Substitutions in an antibody Fv directed at a YdhG-like protein

The target was a YdhG-like domain-containing protein from Cognatishimia: MHFEDPDIATVFNAYPPDVQEGLLRLRALVFEVAAETPEIGSLKEVLRWGQPSYVTPDKKAATTLRLGPHKAARFALFAHCQSRVIADYAARYPGWDRIDGNRAVLFERADEIEPFRLRSLIKDALTYHLV

The starting Fv, numbered sequentially along each chain and with its residues marked VH or VL to distinguish them from the target's, was: VH: QVQLQQSGPGLVKPSQTLSLTCTVAGGSIDSEYLSWSWIRQPAGKGLEWIGRIYYSGITIYNPSLKSRVTISVDTSKNQFSLRLSSVTAEDTAVYYCAREDLGYELPPGTSDVWGKGTTVTVSS VL: AIRMTQSPSSLSASVGDRVTITCQASQDIEDTLNWYQQKPGKAPKLLIYVASTLYTGVPSRFSGSGFGTDFTFTISSLQPEDIATYYCQQLGEYPWTFGQGTKLEIK

Co-folded model of the target and the binder:
Amino acid sequence: MHFEDPDIATVFNAYPPDVQEGLLRLRALVFEVAAETPEIGSLKEVLRWGQPSYVTPDKKAATTLRLGPHKAARFALFAHCQSRVIADYAARYPGWDRIDGNRAVLFERADEIEPFRLRSLIKDALTYHLV
Amino acid sequence: QVQLQQSGPGLVKPSQTLSLTCTVAGGSIDSEYLSWSWIRQPAGKGLEWIGRIYYSGITIYNPSLKSRVTISVDTSKNQFSLRLSSVTAEDTAVYYCAREDLGYELPPGTSDVWGKGTTVTVSS
Amino acid sequence: AIRMTQSPSSLSASVGDRVTITCQASQDIEDTLNWYQQKPGKAPKLLIYVASTLYTGVPSRFSGSGFGTDFTFTISSLQPEDIATYYCQQLGEYPWTFGQGTKLEIK
Repeated sequence: MHFEDPDIATVFNAYPPDVQEGLLRLRALVFEVAAETPEIGSLKEVLRWGQPSYVTPDKKAATTLRLGPHKAARFALFAHCQSRVIADYAARYPGWDRIDGNRAVLFERADEIEPFRLRSLIKDALTYHLV
Repeated sequence: QVQLQQSGPGLVKPSQTLSLTCTVAGGSIDSEYLSWSWIRQPAGKGLEWIGRIYYSGITIYNPSLKSRVTISVDTSKNQFSLRLSSVTAEDTAVYYCAREDLGYELPPGTSDVWGKGTTVTVSS
Repeated sequence: AIRMTQSPSSLSASVGDRVTITCQASQDIEDTLNWYQQKPGKAPKLLIYVASTLYTGVPSRFSGSGFGTDFTFTISSLQPEDIATYYCQQLGEYPWTFGQGTKLEIK
């Protein structure tokens, strides 16, 4: 694991092992999609609400993605509830994942993370403000 | 109905260590859904967040205090504690403990339950 | 650290008045903002979270709005029990920081 901010590493280490595994896998996907998407500029990892969050300050391309635990599941990938990201994802892949309204995709285990579908969600979030 | 019960001395000499304890009543400190924090307020001034601790013992501190602060948890006593070393008159404040949600019922880091506060005076 | 500037620092109003308090962040925090009420000699109480959502049991005369750097807290009709100091808190990045407070008094 490589973290530019040690406080972010500390937050990941604070989760139960099964939650940590899932969130680190989602984190890897976010960085992989960002590396494949140069039009967004630099990806920055920050702690919104004290949780790992992903923004694009140079181009202001992204709507913020956030990783964390969830009330109804072990962990989740969050997008801002006023964005279309989660709703569009659910419409594109109906019935494949558990969805919390317009705000989250829910997971119980890391092996539920389907990279093919989640990369499309992440790409939509990271390019959200690009036409 | 969760309550936070604070204890610890109200008077501390300069250069000594301030030590406060917060006991969780009506709930368990050993929860992956919550974290626990300390906040202080000098007389007539604003609030300063000191740091948080997870049930696992992992901590995040305000950088302004990090070199002098230790927050710890004792799950067997349902308590968490603050130690602030090398105190000066500038550390005179009301100290609060608080419960923070981790995103289950409230946004992460939101403090919904507070202790009543402990006035700590640093004086010779 | 993100600086939070509240305005005004103090304010006097009559029962029934509309009261407005503002909070400005030194950088974009989206809606990562909570509002607290602190009565004299008491711990703060959560009133509003995510800039605009009322905490359970908080009277509807309290409201909040804002996104980015500029936030507003409103009491639509001031009541005697609203005498307190009000604080905003940002949770956009560590360390979490509070505004300096707005002391509200009744004329």

All structures and outcomes described here were predicted by computation, not measured in experiments.

The first round combined VL Asn34→Thr, at the fringe of Trp49, with VL Gly92→Ser, where the glycine backbone had hydrogen-bonded to Arg48. The pair was predicted to impair binding severely. The variant could not be placed reliably on the target, leaving no contacts to explain the loss.

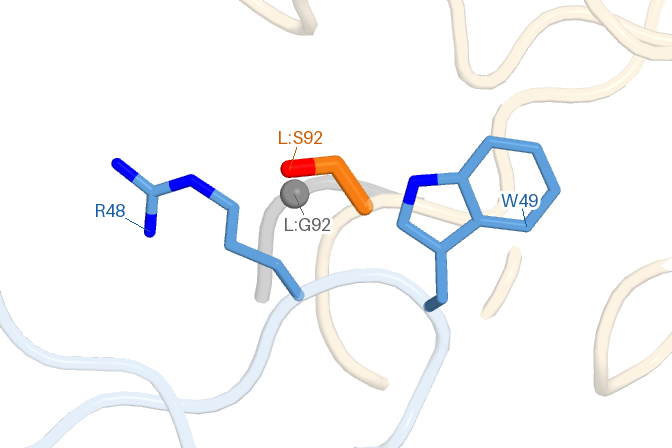
VL Gly92→Ser beside Arg48 and Trp49, with the old residue in gray, the new in orange and the target in blue. Here and below, any dashes link polar atoms that lie close in one sampled model; the text goes by what most predictions agree on, which may be fewer bonds.

Round two introduced VH Leu102→Ile and Pro107→Tyr. The leucine backbone had bonded to Gln51, and the proline had rested on Trp49. The modelled interaction grew stronger, and this variant became the parent sequence. Both contacts survived, the isoleucine added packing against Pro69, and VH Tyr55 reached Pro16. These gains may have outweighed a lost salt bridge to Lys71.

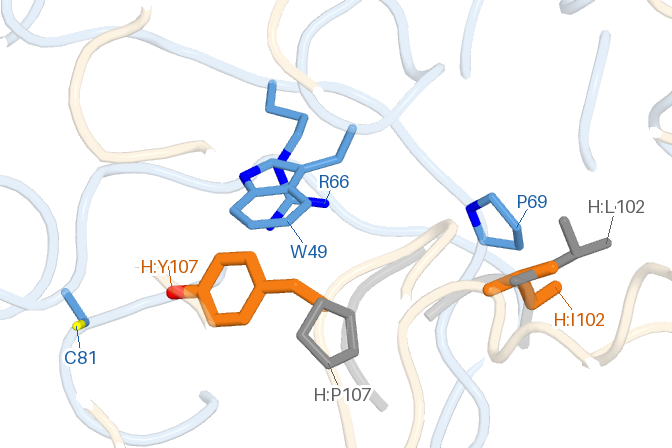
VH Leu102→Ile and Pro107→Tyr with Trp49, Arg66, Pro69 and Cys81.

In round three, VH Tyr107→Pro restored the earlier residue against Trp49, while VL Asp31→Gly removed a hydrogen-bond partner of His80. Predicted binding diminished sharply. The proline still met Trp49, but the glycine only grazed it and made no bond to His80, a plausible part of the cost.

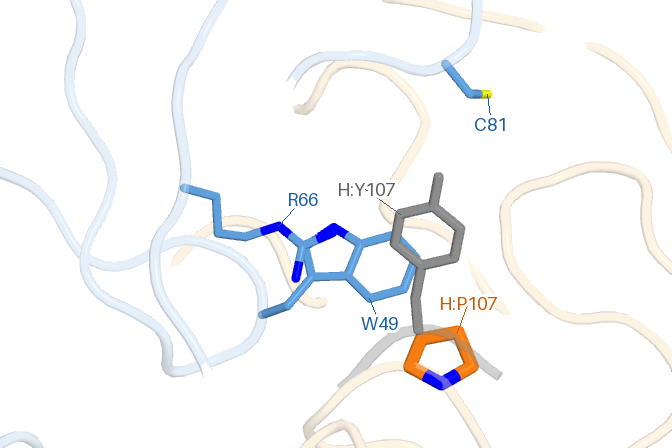
VH Tyr107→Pro near Trp49, Arg66 and Cys81.

Round four paired VH Tyr54→Leu, at a contact with Ala14, and VH Ile102→Asp, at contacts with Gln51 and Pro69. The modelled interaction became much weaker. The leucine found no stable partner and the aspartate scarcely reached Gln51, suggesting that useful nonpolar packing had been lost at one or both sites.

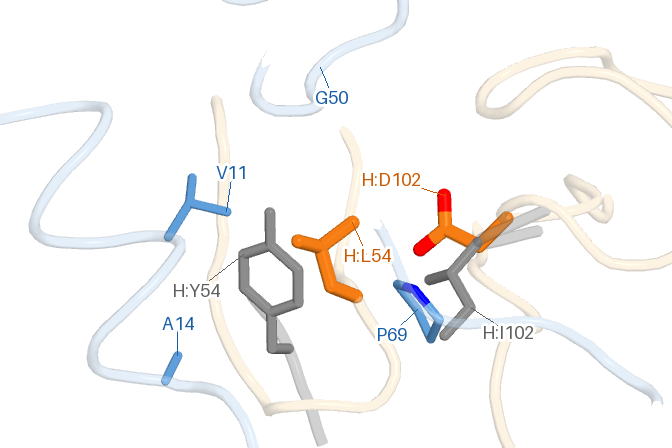
VH Ile102→Asp and Tyr54→Leu with Val11, Ala14, Gly50 and Pro69.

Round five made VH Ile58→Thr and Gly109→Val. The isoleucine had lain against Ala14, while the glycine had only brushed Trp49. The substitutions were predicted to improve binding, and both were kept. In a shifted pose, the threonine retained Ala14 and the valine packed against Trp49, although VH Glu32 lost its salt bridge to Arg74. Fuller burial of the indole ring may have helped.

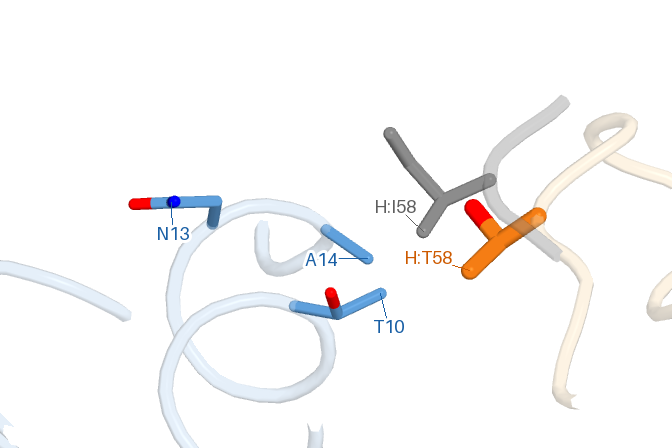
VH Ile58→Thr beside Thr10, Asn13 and Ala14.

Round six tested VH Ser31→Ile and Glu32→Tyr, replacing two residues that had no lasting target contact. Predicted binding was essentially unchanged, so the parent sequence stood. The pose moved again, and the tyrosine met Pro16, Val19, Pro69 and Arg74, while the isoleucine stayed free. VH Glu105 left His70 and Phe78, perhaps offsetting the gain.

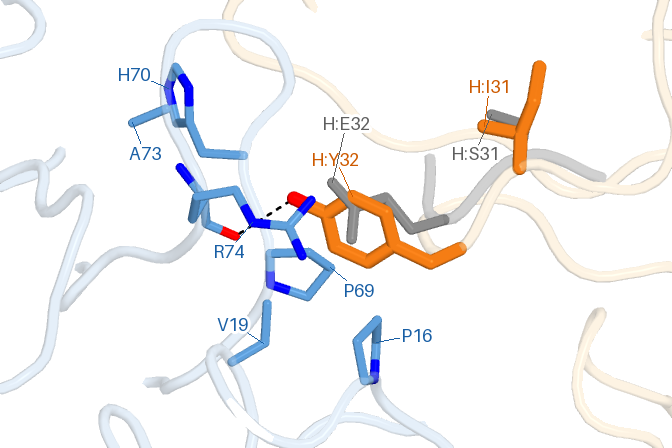
VH Glu32→Tyr and Ser31→Ile near Pro16, Val19, Pro69 and Arg74, with the old binder superposed on the new pose.

Round seven combined VH Glu32→Tyr, Ser56→Asn and Leu106→Ile. Only the leucine had steadily engaged the target, at Gln51 and Pro69. This set was predicted to boost binding and was carried forward. With another shift in pose, the tyrosine packed among Pro16, Pro69 and Arg74 and bonded to the Ala73 backbone. The asparagine bonded to the Asn13 backbone, and the isoleucine met Arg66 and Arg103. Since the same tyrosine had brought no net gain in round six, its new companions probably mattered.

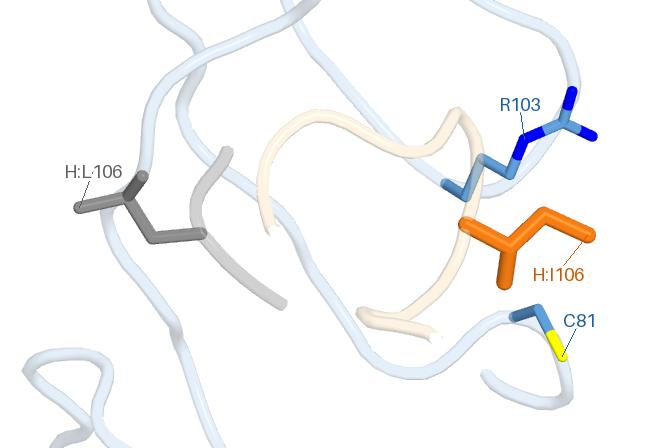
VH Leu106→Ile near Cys81 and Arg103, with the old binder superposed on the new pose.

In round eight, VH Tyr54→Asp replaced the ring on Ala14, and VL Tyr94→Trp enlarged the one on Leu47 and Gly50. Together they were predicted to diminish binding greatly. The tryptophan held Leu47 but not Gly50, and the aspartate made no stable contact. Neighbouring VH contacts with Asn13 and Pro16 also lapsed, suggesting that VH Tyr54 had helped seat its loop.

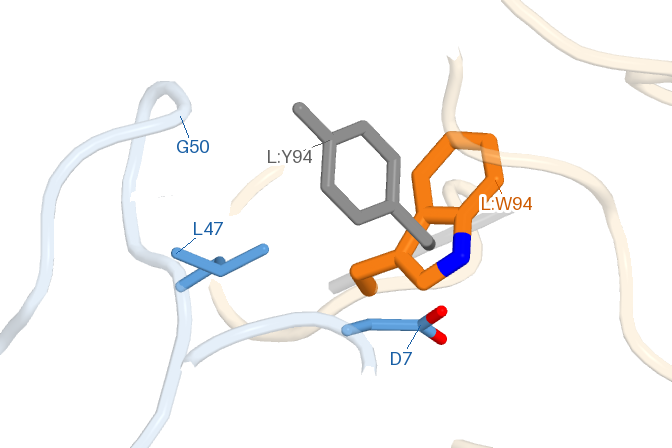
VL Tyr94→Trp with Asp7, Leu47 and Gly50.

Round nine brought together VH Tyr54→Ser, VH Thr58→Leu and VL Gly92→Lys. Both VH residues had touched Ala14, the threonine also Thr10, and the glycine had bonded to Arg48. The modelled interaction was far weaker. No dependable pose emerged, so the cause remained unresolved.

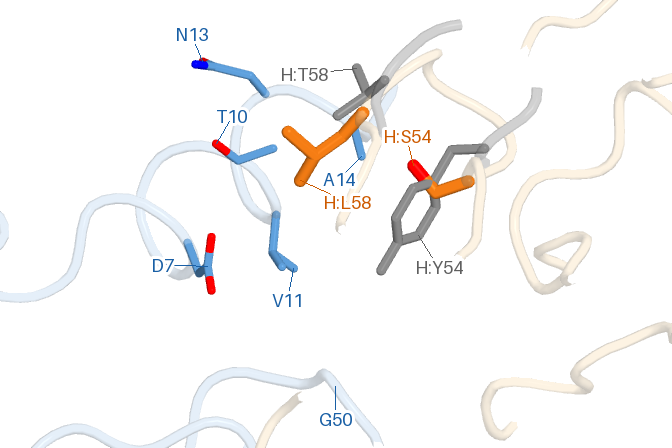
VH Thr58→Leu and Tyr54→Ser near Thr10, Val11, Asn13 and Ala14, with the variant superposed on the parent's pose.

Round ten made VL Gly92→Ile, at the backbone bond to Arg48, and VL Glu93→Asp, at a marginal contact with Leu47. Predicted binding was heavily impaired. The isoleucine leaned on Arg48 without the hydrogen bond, and the aspartate had no firm partner. All three replacements of this glycine had accompanied large losses, suggesting that its small size or backbone freedom mattered, although none was tested alone.

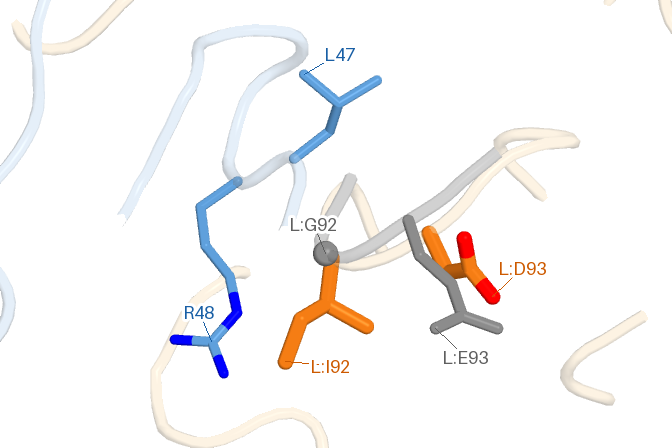
VL Gly92→Ile and Glu93→Asp beside Leu47 and Arg48.

Round eleven joined VH Tyr33→Asp with VL Leu91→Tyr. The original tyrosine had lain along Lys71, and the leucine had held Trp49 through packing and a bond between backbones. The modelled interaction weakened markedly. The aspartate touched Pro69 instead, and the new tyrosine kept the packing but lost the bond, possibly because its larger ring displaced the main chain.

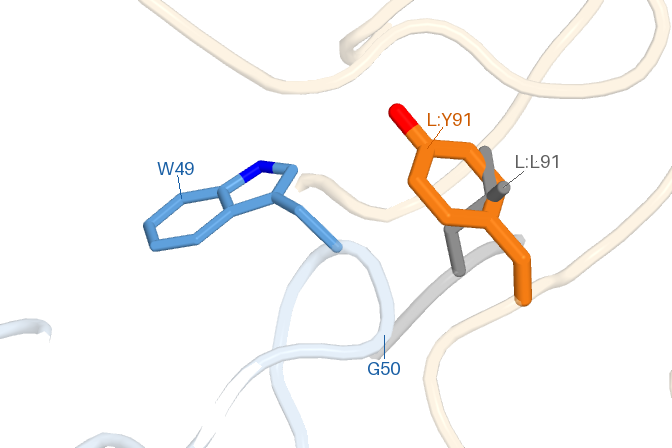
VL Leu91→Tyr with Trp49 and Gly50.

In round twelve, VH Ile106→Asp altered a contact with Arg66 and Arg103, and VL Thr32→Trp one with Arg48 and Trp49. The pair was predicted to impair binding. The aspartate backbone bonded to Arg103 and the tryptophan additionally reached Arg66, but VH Tyr107 left Trp49 and VH Ile102 lost its bond to Gln51. Crowding around Trp49 was one possible cause.

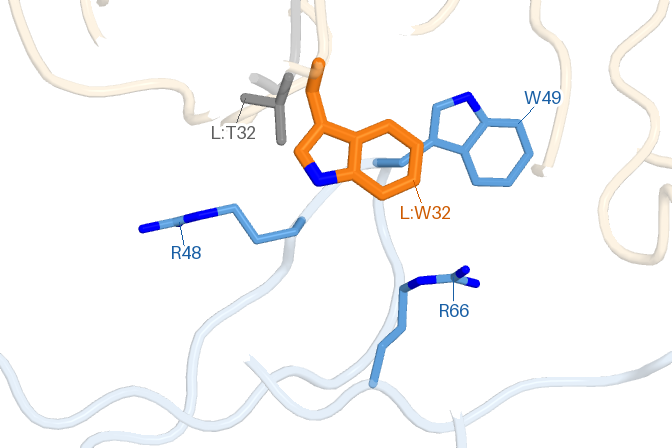
VL Thr32→Trp among Arg48, Trp49 and Arg66.

Round thirteen introduced VH Asn56→Trp, Gly103→Trp and Tyr107→Met. The old residues had bonded to the backbones of Asn13, Lys71 and Cys81, respectively. A much weaker modelled interaction resulted. The methionine packed against Trp49 and Arg66, but neither tryptophan found a firm seat, and the loss of all three hydrogen bonds probably contributed.

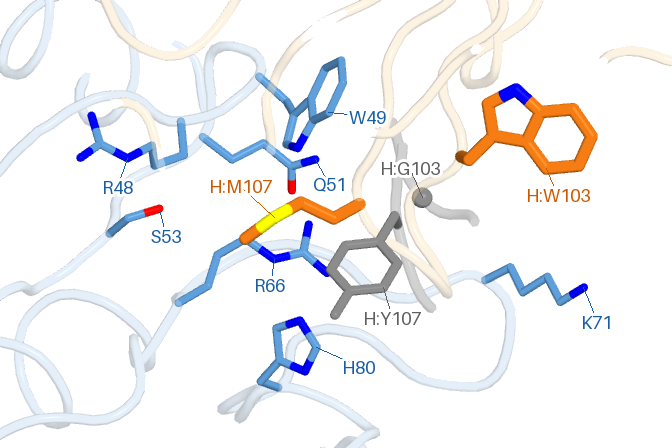
VH Tyr107→Met and Gly103→Trp near Trp49, Gln51, Arg66 and Lys71.

Round fourteen comprised VH Arg52→Lys, Asn56→Asp and Ile60→Phe. The arginine had skimmed Trp49 and Gly50, the asparagine had bonded to Asn13, and the isoleucine had covered Asp7 and Thr10. These substitutions were predicted to diminish binding. The phenylalanine added Val11, but the lysine disengaged and the Asn13 bond vanished, plausibly because an aspartate side chain cannot donate a hydrogen bond to a backbone carbonyl.

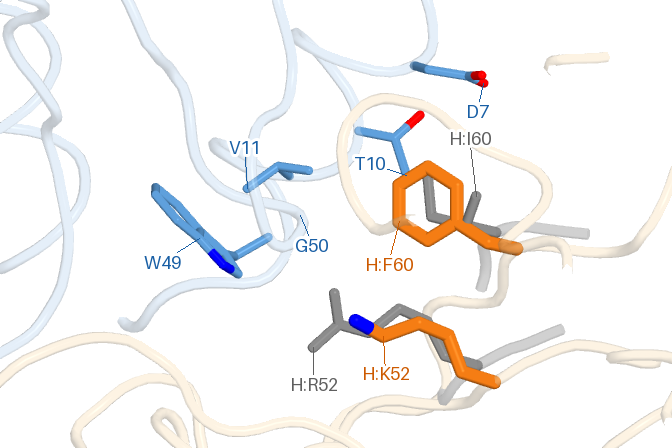
VH Ile60→Phe and Arg52→Lys with Asp7, Thr10, Val11, Trp49 and Gly50.

Round fifteen tested VH Tyr55→Gln, at the contact with Pro16, and VH Tyr107→Trp, at those with Trp49 and Cys81. The modelled interaction got weaker. The glutamine merely brushed Ala14 and the tryptophan Cys81, so the likely cost was lost ring packing against Pro16, Trp49 or both.

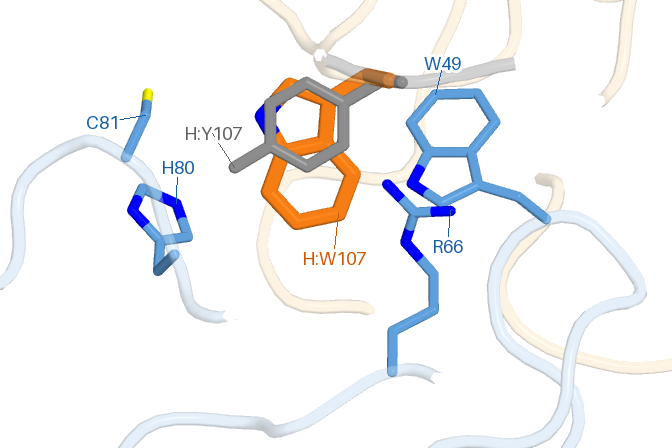
VH Tyr107→Trp near Trp49, Arg66, His80 and Cys81.

Round sixteen combined VH Arg52→Lys with VL Asp28→Leu and Glu30→Ser. The first two residues had made only glancing contacts, whereas the glutamate had formed a salt bridge with Arg48 and a hydrogen bond with Thr64. Predicted binding diminished steeply. Neither the lysine nor the leucine engaged the target. The serine bonded to Arg48 but could not balance its charge, and VL Gly92 lost its own bond, pointing to a loosened hold on that arginine.

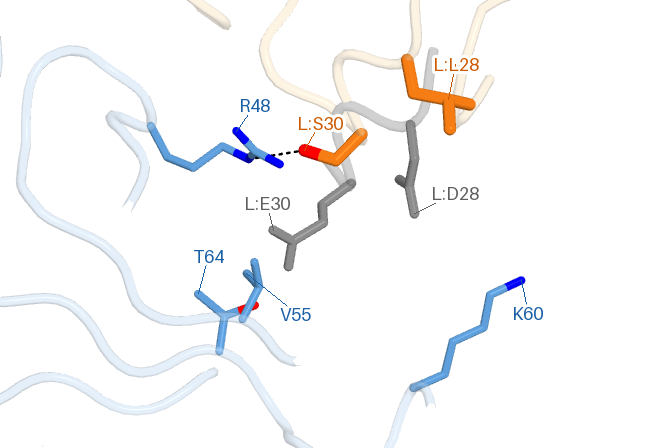
VL Glu30→Ser and Asp28→Leu with Arg48, Val55, Lys60 and Thr64.

Round seventeen made VH Asp101→Trp and Tyr107→Ala. The aspartate had formed a salt bridge with Lys71, and the tyrosine had engaged Trp49 and Cys81. The modelled interaction stayed about as strong, and the parent sequence was retained. The alanine still touched Trp49, while the tryptophan hardly reached Lys71. Neither the salt bridge nor the Cys81 bond therefore appeared essential.

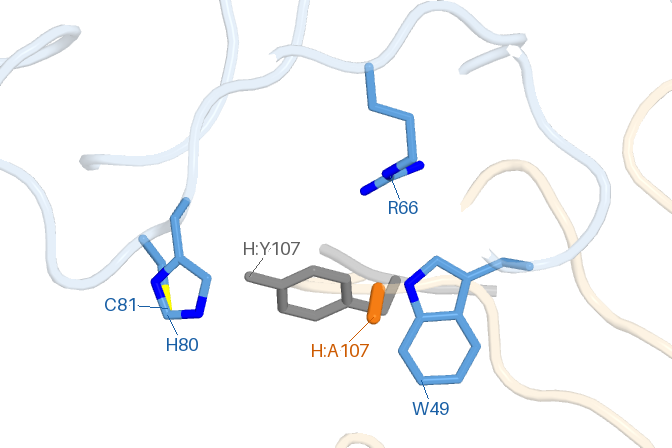
VH Tyr107→Ala near Trp49, Arg66, His80 and Cys81.

The best design overall came from round seven: VH: QVQLQQSGPGLVKPSQTLSLTCTVAGGSIDSYYLSWSWIRQPAGKGLEWIGRIYYNGTTIYNPSLKSRVTISVDTSKNQFSLRLSSVTAEDTAVYYCAREDIGYEIYPVTSDVWGKGTTVTVSS VL: AIRMTQSPSSLSASVGDRVTITCQASQDIEDTLNWYQQKPGKAPKLLIYVASTLYTGVPSRFSGSGFGTDFTFTISSLQPEDIATYYCQQLGEYPWTFGQGTKLEIK

It carried VH Glu32→Tyr, Ser56→Asn, Ile58→Thr, Leu102→Ile, Leu106→Ile, Pro107→Tyr and Gly109→Val, with VL unchanged. Its interface was modelled with confidence, and its predicted binding was greatly improved over that of the starting Fv.

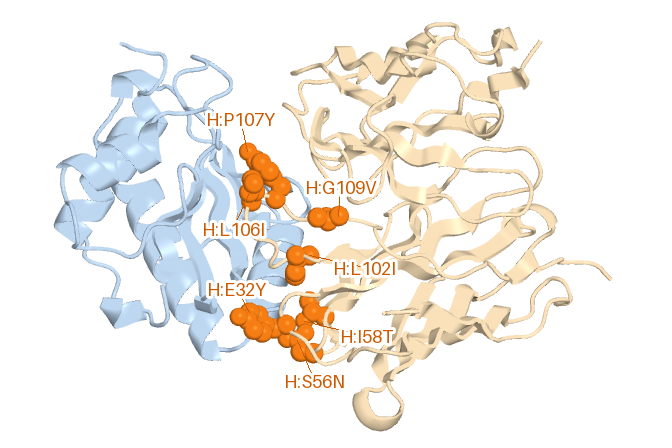
The final complex, with the target in pale blue, the binder in pale orange and the substituted side chains as orange spheres.

Taken together, the predictions favoured a binder that enclosed Arg48 and Trp49, although substitutions always came in groups and individual preferences remained inferences. Arg48 was best served by an acidic residue at VL 30 and glycine at VL 92. Trp49 suited the moderately sized VL Thr32 and Leu91, along with VL Val50, VL Trp96 and VH Pro108, while VL Asp31 supplied a hydrogen bond to His80. VH 107 accommodated tyrosine or alanine, whereas variants with tryptophan there or at VL 32, or tyrosine at VL 91, fared worse.

Along the target from Asp7 to Pro16, the predictions favoured tyrosines at VH 54 and 55, a hydrogen-bond donor at VH 56, threonine at VH 58 and isoleucine at VH 60. Around Arg66, Pro69 and Lys71, they favoured tyrosines at VH 32 and 33, branched nonpolar residues at VH 102 and 106, and glycine at VH 103. They argued against placing aspartate at these packing positions, enlarging either hydrogen-bonding glycine, or trading backbone hydrogen bonds for extra bulk.